Side-chain changes in a minibinder against a NUDIX hydrolase

The starting design is a helical minibinder of 74 residues, modelled against a NUDIX hydrolase from Bacillota. Its first helix lies against the target's strands, while its third and fourth gather around a short target helix.

Target sequence: MYFNEVLGIKEVGKEEKVFYRVAIRAVILNDDKILMVKSNTGDYKFPGGGVENGETPEETLRREVTEETGYILDEVKDEMGIIIERDRRKKKGYSLFEMTSHYYFCDVTNEKVEQNLDKYEEELGFLPVWISLDDAIKENERVIEEEKTNINPWVNRETFVLSKIKEYIYKDK

Starting design: RRVVTKEELEEIVEAFLEGASKEAAEIMEAIASDEEALEGITYDELYDLMKKIAGSKKSPAFQAFMRAVLRIAN

This is the structural model for those sequences.
Amino acid sequence: MYFNEVLGIKEVGKEEKVFYRVAIRAVILNDDKILMVKSNTGDYKFPGGGVENGETPEETLRREVTEETGYILDEVKDEMGIIIERDRRKKKGYSLFEMTSHYYFCDVTNEKVEQNLDKYEEELGFLPVWISLDDAIKENERVIEEEKTNINPWVNRETFVLSKIKEYIYKDK
Amino acid sequence: RRVVTKEELEEIVEAFLEGASKEAAEIMEAIASDEEALEGITYDELYDLMKKIAGSKKSPAFQAFMRAVLRIAN
């Protein structure tokens, strides 16, 4: 495991009521490219999403990778790392929101089918792209600098993870 | 199609209401006061409903709805 990081609020008080989400995300490398999902604001996210209906991580990855990219999952490999995102809620009920994202190395087959996007994903123009790590990081950093408060909620997280993958690949060279 | 859980729906409705006009808030609150009205709603159906109540994809209510969905579902 190459990272296990908390973004946002570090401490949870015993009186805090937390809204928990768990997401599973795919790290799919082929030669010098990584499979990402590009949004209409130019940022890149990993294929993945929330666990549903008691799914295993593999079941979540199989569903999300095909829905978002049209690629068919071949193999789920080792878990690379975990990001926990925690922020303060403004409203009653829950005082904190916490999403735990698990990142797994995966392979896909050469087969491709149509994407199956929800309407909110179509609104964001989700487009699967094979891109170099350097270019994905560069574009996400540009979006962060240019789009102050209008960036998609995943951009900071995914940029951190892209940088960790780059460290991993070039660690022995 | 992906169904919105009750817990997710509560979060999303609260977000919508934060940005809603008086008229949109009254409509949304009337619908949400019936615990069964939105039972089993999918994300696509919720998208269509929220767009209709808000009147425009550019409204603060619809934008708040979108931010909540993006955070919860992605």

The binder's Y47, M66, V69 and L70 surround the target's Y120, with salt bridges farther out. The binder's terminal N74 reaches the target's R25, K45 and W154. All structures here are computed, and every effect on binding is a judgment drawn from a model's assessment of the interface, not a measurement. Each step changes the running best, initially the starting design.

The first step combines R2L and K57A in the binder's loops. R2 forms salt bridges with the target's E52, E64 and D118, and K57 with its E123. The pair is predicted to impair binding and is dropped. L2 only rests against the target's E52, and A57 hardly reaches E123. Removing positive charge beside these acidic groups is the likely cost, though the share of each change is unknown.

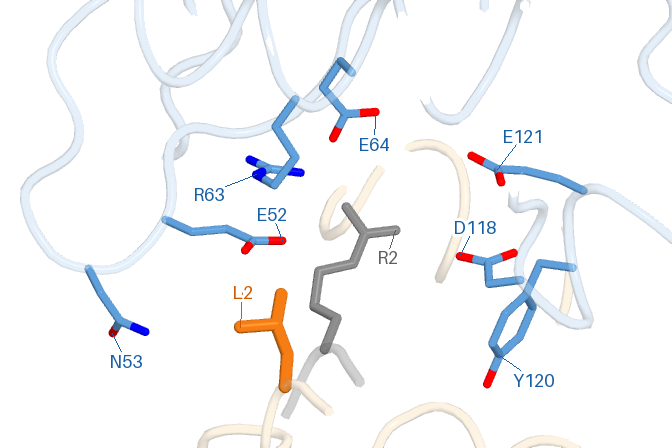
R2L near the target's E52, E64 and D118, with the old side chain gray, the new one orange and target residues blue. The close-ups each come from a single predicted structure, whose polar contacts are dashed; the description keeps to bonds found in a majority of the models.

N74H alters the terminal residue, which lies against the target's K45 and W154 and hydrogen bonds through its backbone to R25. The modelled interaction gets stronger, and H74 enters the running best. Histidine keeps those contacts, adds packing on the target's Y120 and F126, and hydrogen bonds to K45, Y120, E121 and, by its backbone, R157. A ring with polar atoms seems to suit this partly aromatic, partly charged site.

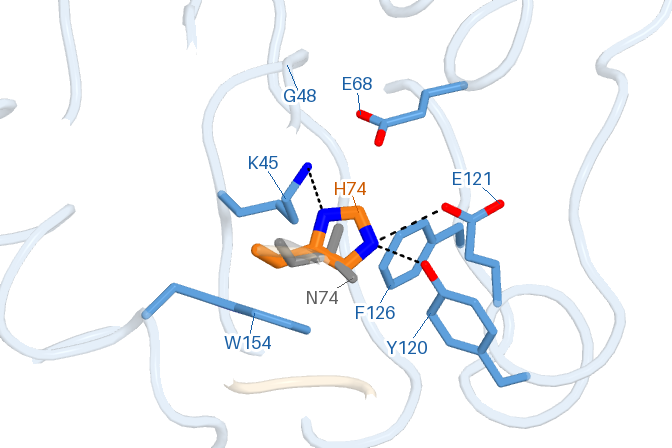
N74H among the target's K45, Y120, E121, F126 and W154.

Next come K57R and R71N. The binder's K57 pairs with the target's E123, while R71, in the fourth helix, pairs with the target's D87 and lies on F97. The variant scores below the running best and is set aside. R57 preserves its salt bridge, but N71 only grazes the target. This points to the lost reach and charge at position 71, without isolating them.

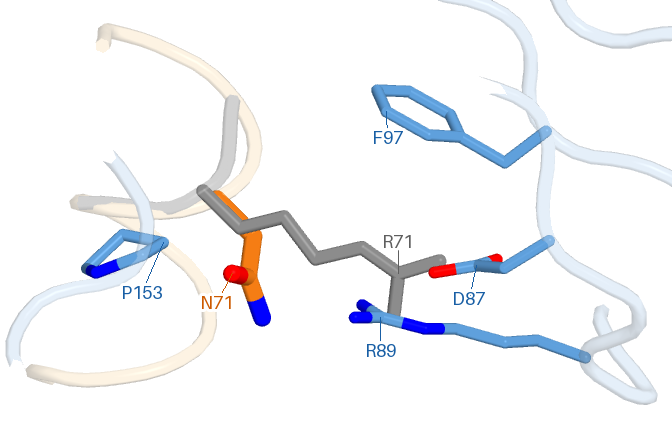
R71N near the target's D87, R89 and F97.

Y47E and L70V change the third and fourth helices. Y47 packs on the target's K119 and Y120 and hydrogen bonds to E123, and L70 fits against its Y120, L124, P153 and W154. The design is predicted to bind far worse, so neither change stays. E47 puts a negative charge beside the target's E123, and V70 no longer reaches L124. The binder's D48, K57 and M66 also lose packing. Charge repulsion and a smaller hydrophobic surface may both contribute.

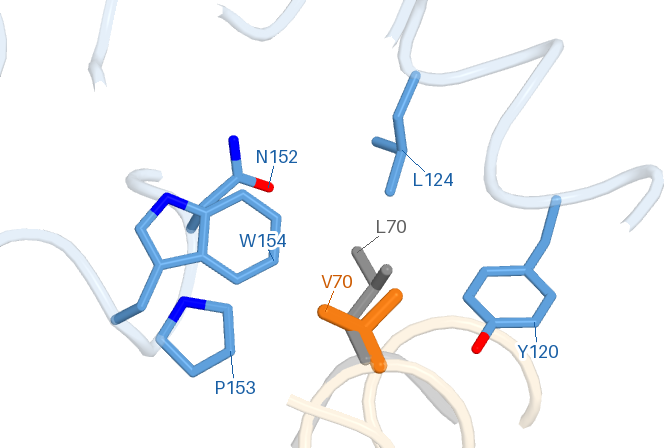
L70V beside the target's Y120, L124, P153 and W154.

The following step pairs R67M with H74Y. R67, in the fourth helix, has no lasting target contact, whereas H74 has the network just described. This variant scores above the running best and replaces it. M67 rests on the target's P153, and Y74 packs on its Y120, E121 and W154 and hydrogen bonds to D118. The backbones of the binder's Y43 and Y47 now hydrogen bond to the target's Y120. Added nonpolar contact and a larger ring could each explain the gain.

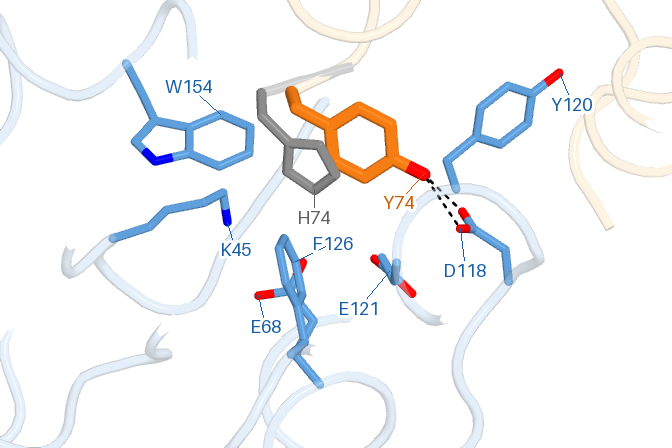
H74Y among the target's D118, Y120, E121 and W154.

Y43A and D44L alter neighbors in the third helix. Y43 packs on the target's Y120 as well as bonding to it. D44 sits near the target's acidic D118, touches K119 and hydrogen bonds to that residue's backbone. Together the changes are predicted to be strongly deleterious, and they are discarded. The model finds no reliable placement for this binder, so its contacts cannot be read. Losing both a ring and a hydrogen bond acceptor plausibly undermines the hold on the target's helix.

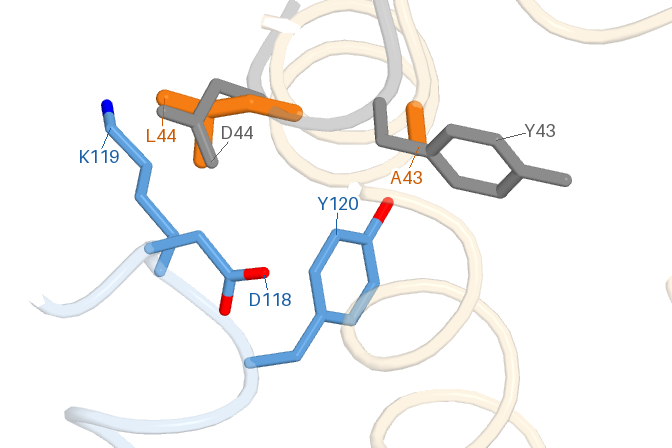
Y43A and D44L, laid onto the earlier design's pose, beside the target's D118, K119 and Y120.

Y43I replaces the same ring against the target's Y120, this time alone. The modelled interaction weakens, and tyrosine stays. I43 packs on the target's D118 and Y120, but the backbone bonds from binder positions 43 and 47 to Y120 disappear, as does packing by the binder's F65. The branched side chain apparently supports this arrangement less well than the flat ring.

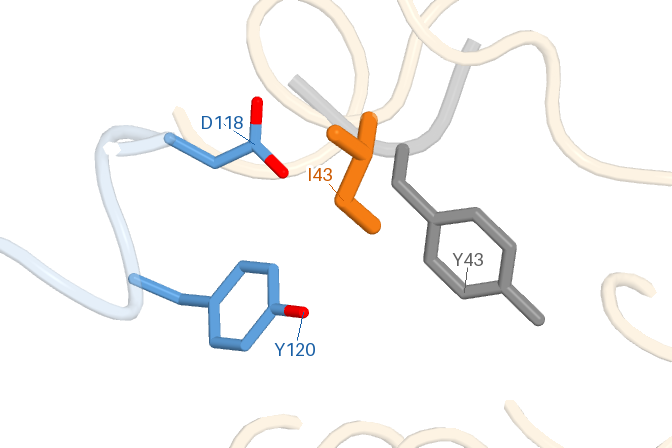
Y43I beside the target's D118 and Y120.

R1S is then tried with D44E. The binder's R1, in the opening loop, hydrogen bonds to the backbone of the target's N116, as D44 does to that of K119. The pair is predicted to be neutral and is not adopted. S1 makes no regular contact, while E44 keeps the hydrogen bond and also touches the target's D118. Either acid seems able to serve at position 44.

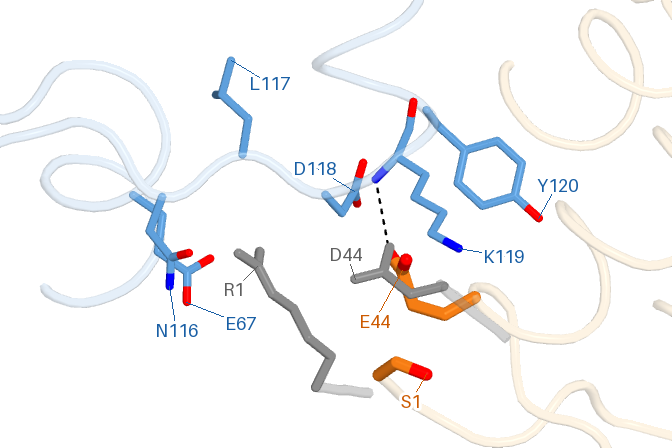
R1S and D44E near the target's N116, D118 and K119.

R1G removes the side chain that reaches the target's N116. The variant scores about level with the running best, which is retained. Like serine, glycine makes no persistent contact, suggesting that this bond at the chain's end contributes little.

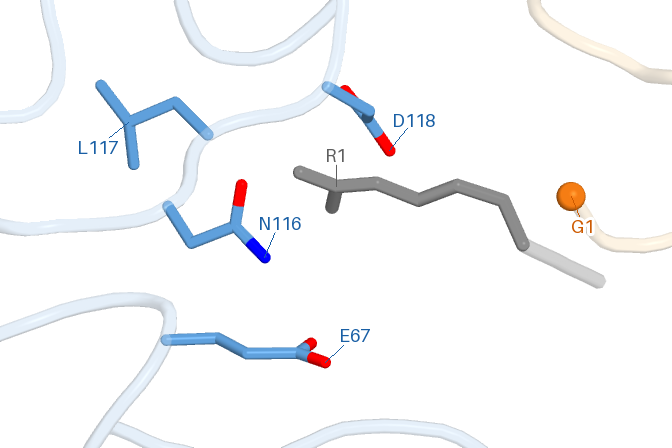
R1G near the target's N116 and D118.

Another step combines E11I and Y47F. E11, in the first helix, forms a salt bridge with the target's R89, and Y47 lies on its K119 and Y120 while hydrogen bonding to E123. The changes are predicted to improve binding, and both are carried forward. I11 packs on the target's F19 and R89. F47 gives up the bond to the target's E123 but packs against it, and keeps its other contacts. Nonpolar packing appears to repay the lost polar bonds, though neither change can take the credit alone.

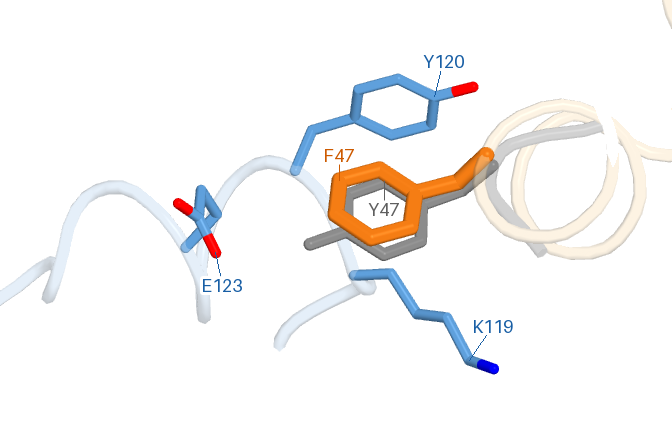
Y47F against the target's K119, Y120 and E123.

K57R returns, now with Q63E. The binder's K57 pairs with the target's E123, and Q63, in the fourth helix, just brushes its N150. Predicted binding is essentially unchanged, and the running best stands. R57 again keeps the salt bridge, and E63 finds no regular partner. Arginine thus looks tolerable at position 57, which adds to the suspicion that R71N caused the earlier loss.

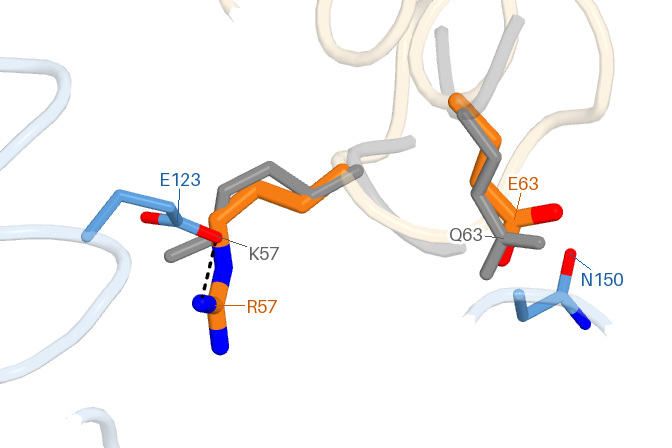
K57R and Q63E near the target's E123 and N150.

I72D and Y74P change the binder's C-terminal end. The backbone of I72, in the fourth helix, bonds to the target's R21. Y74 bonds likewise to the target's R25 and now packs on K45, E121 and W154. The modelled interaction becomes much weaker, and the pair is rejected. D72 gains a salt bridge with the target's R89, but P74 loses the tyrosine's contacts and touches only G49. The binder's Y43, F47 and F65 also lose their backbone bonds or packing to the target's Y120. The new charge pair probably cannot offset this disruption.

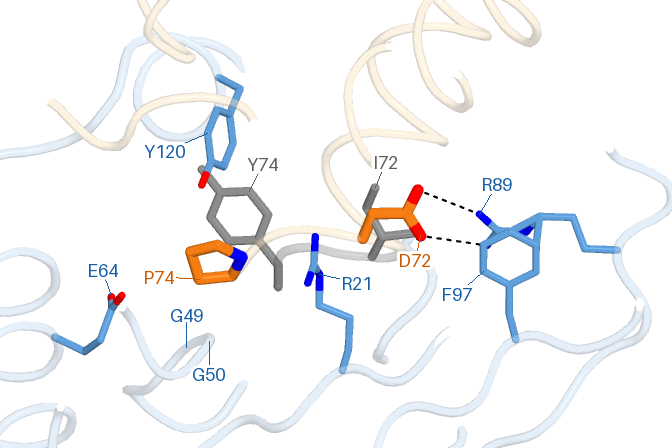
I72D and Y74P among the target's R21, G49, R89 and Y120.

Y74R alone replaces the ring lying on the target's K45, E121 and W154. It scores below the running best and is not kept. R74 forms salt bridges with the target's E64, E68 and E121 and packs widely, but it sits close to the positive K45. The same contacts from the binder's Y43, F47 and F65 to the target's Y120 vanish. That loss, or the cost of burying charge, may outweigh an impressive local network.

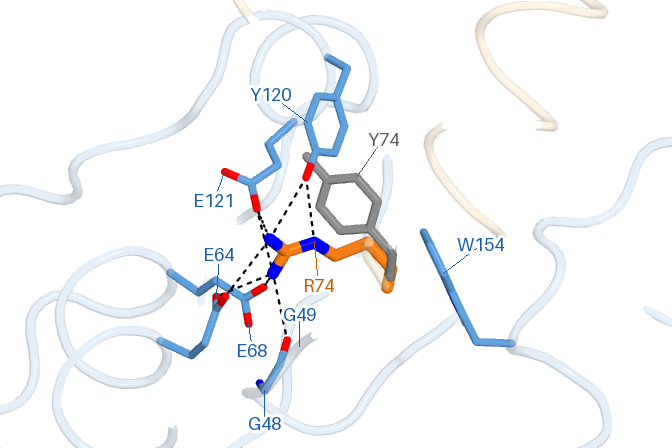
Y74R among the target's E64, E68, Y120, E121 and W154.

Y74Q puts an uncharged amide in place of that ring. The design is predicted to bind worse, leaving Y74 in place. Q74 hydrogen bonds to the target's R157 and packs on M99 and W154, but leaves K45 and E121, and the same Y120 contacts are lost. Charge is therefore unlikely to be the whole problem with arginine, and the tyrosine may help seat the rest of the binder.

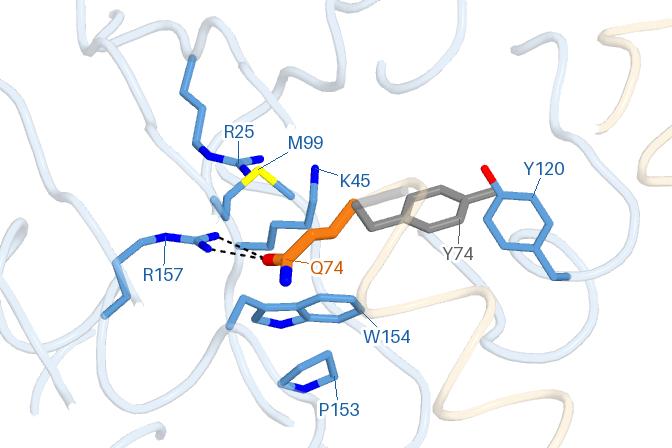
Y74Q near the target's R25, M99, W154 and R157.

I11E and Y74N restore two starting residues, removing I11 from the target's F19 and R89 and Y74 from its K45, E121 and W154. The variant scores far below the running best and is abandoned. E11 regains its salt bridge but leaves the target's F19. N74 touches the target's K45 and W154 and bonds to Y120, yet the binder's Y43, F47 and F65 again lose their Y120 contacts. The result is consistent with the value of I11 and Y74 but does not separate them.

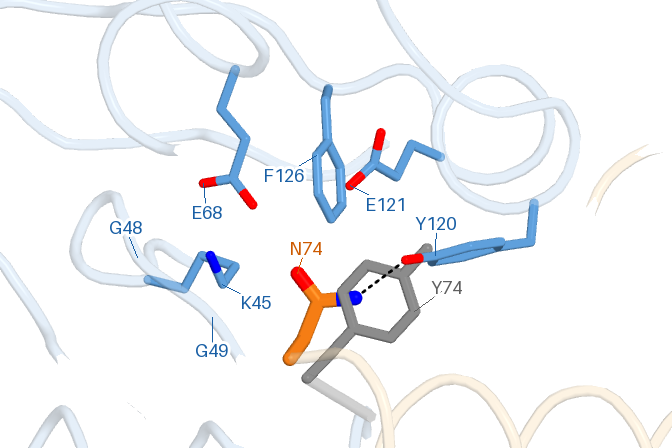
Y74N near the target's K45, Y120, E121 and F126.

L70R and I72V both fall in the fourth helix. L70 packs on the target's L124, P153 and W154, and I72 bonds through its backbone to R21. The pair is predicted to impair binding severely and goes no further. R70 keeps the leucine's neighbors and hydrogen bonds to the target's N152, while V72 keeps its bond and touches F19. The familiar Y120 contacts disappear once more. A charge in a hydrophobic patch seems a likelier cause than the modest trimming at position 72.

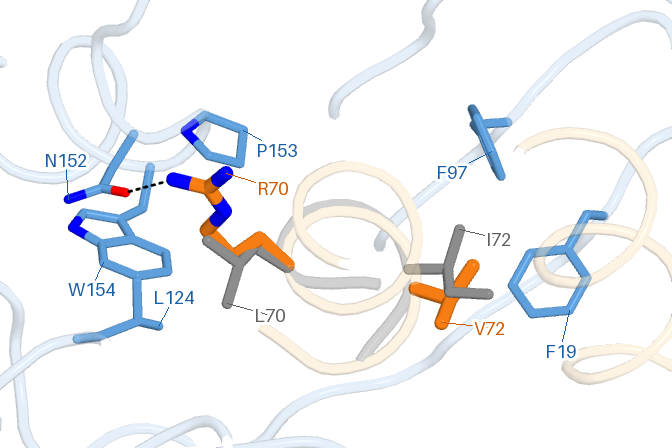
L70R and I72V near the target's F19, L124, N152, P153 and W154.

F47M and D48S alter the third helix, where F47 packs on the target's K119, Y120 and E123 and D48 forms a salt bridge with K119. The modelled interaction gets weaker, and both are dropped. M47 keeps the same partners, while S48 offers the target's K119 only a hydrogen bond. The lost charge pair is a plausible cause, but exchanging a rigid ring for a flexible chain could also matter.

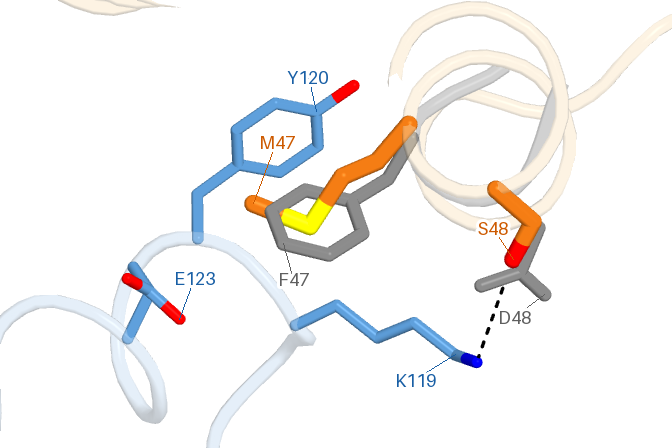
F47M and D48S beside the target's K119, Y120 and E123.

The best design overall carries E11I, Y47F, R67M and N74Y. It scores far above the start, and its interface is predicted with confidence.

Final design: RRVVTKEELEIIVEAFLEGASKEAAEIMEAIASDEEALEGITYDELFDLMKKIAGSKKSPAFQAFMMAVLRIAY

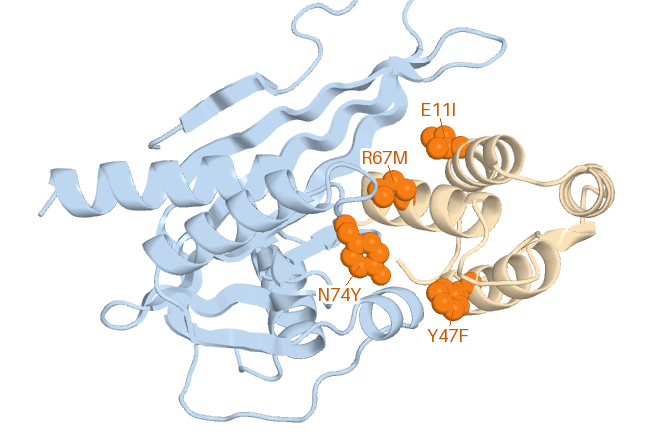
The final complex, with the target pale blue, the binder pale orange and the side chains that differ from the start as orange spheres.

The predictions favor a binder that encloses the target's Y120, using rings at positions 43 and 47 together with F65, M66 and V69. They favor tyrosine at binder position 74, against the target's K45, E121 and W154, and leucine at 70, against its L124, P153 and W154. The binder's I11, on the target's F19, and M67, on its P153, extend the nonpolar surface, though each arrived with another change.

Around this core, the favored designs keep acids at binder positions 44 and 48 facing the target's K119, and positive residues at 57 and 71 facing its E123 and D87. Binder position 1 appears tolerant. The predictions argue against shrinking the rings, placing charge at binder positions 47, 70 or 74, and stripping the positive charges from 2 and 57 together. Above all, they discourage gaining local polar bonds at the expense of the fit around the target's Y120.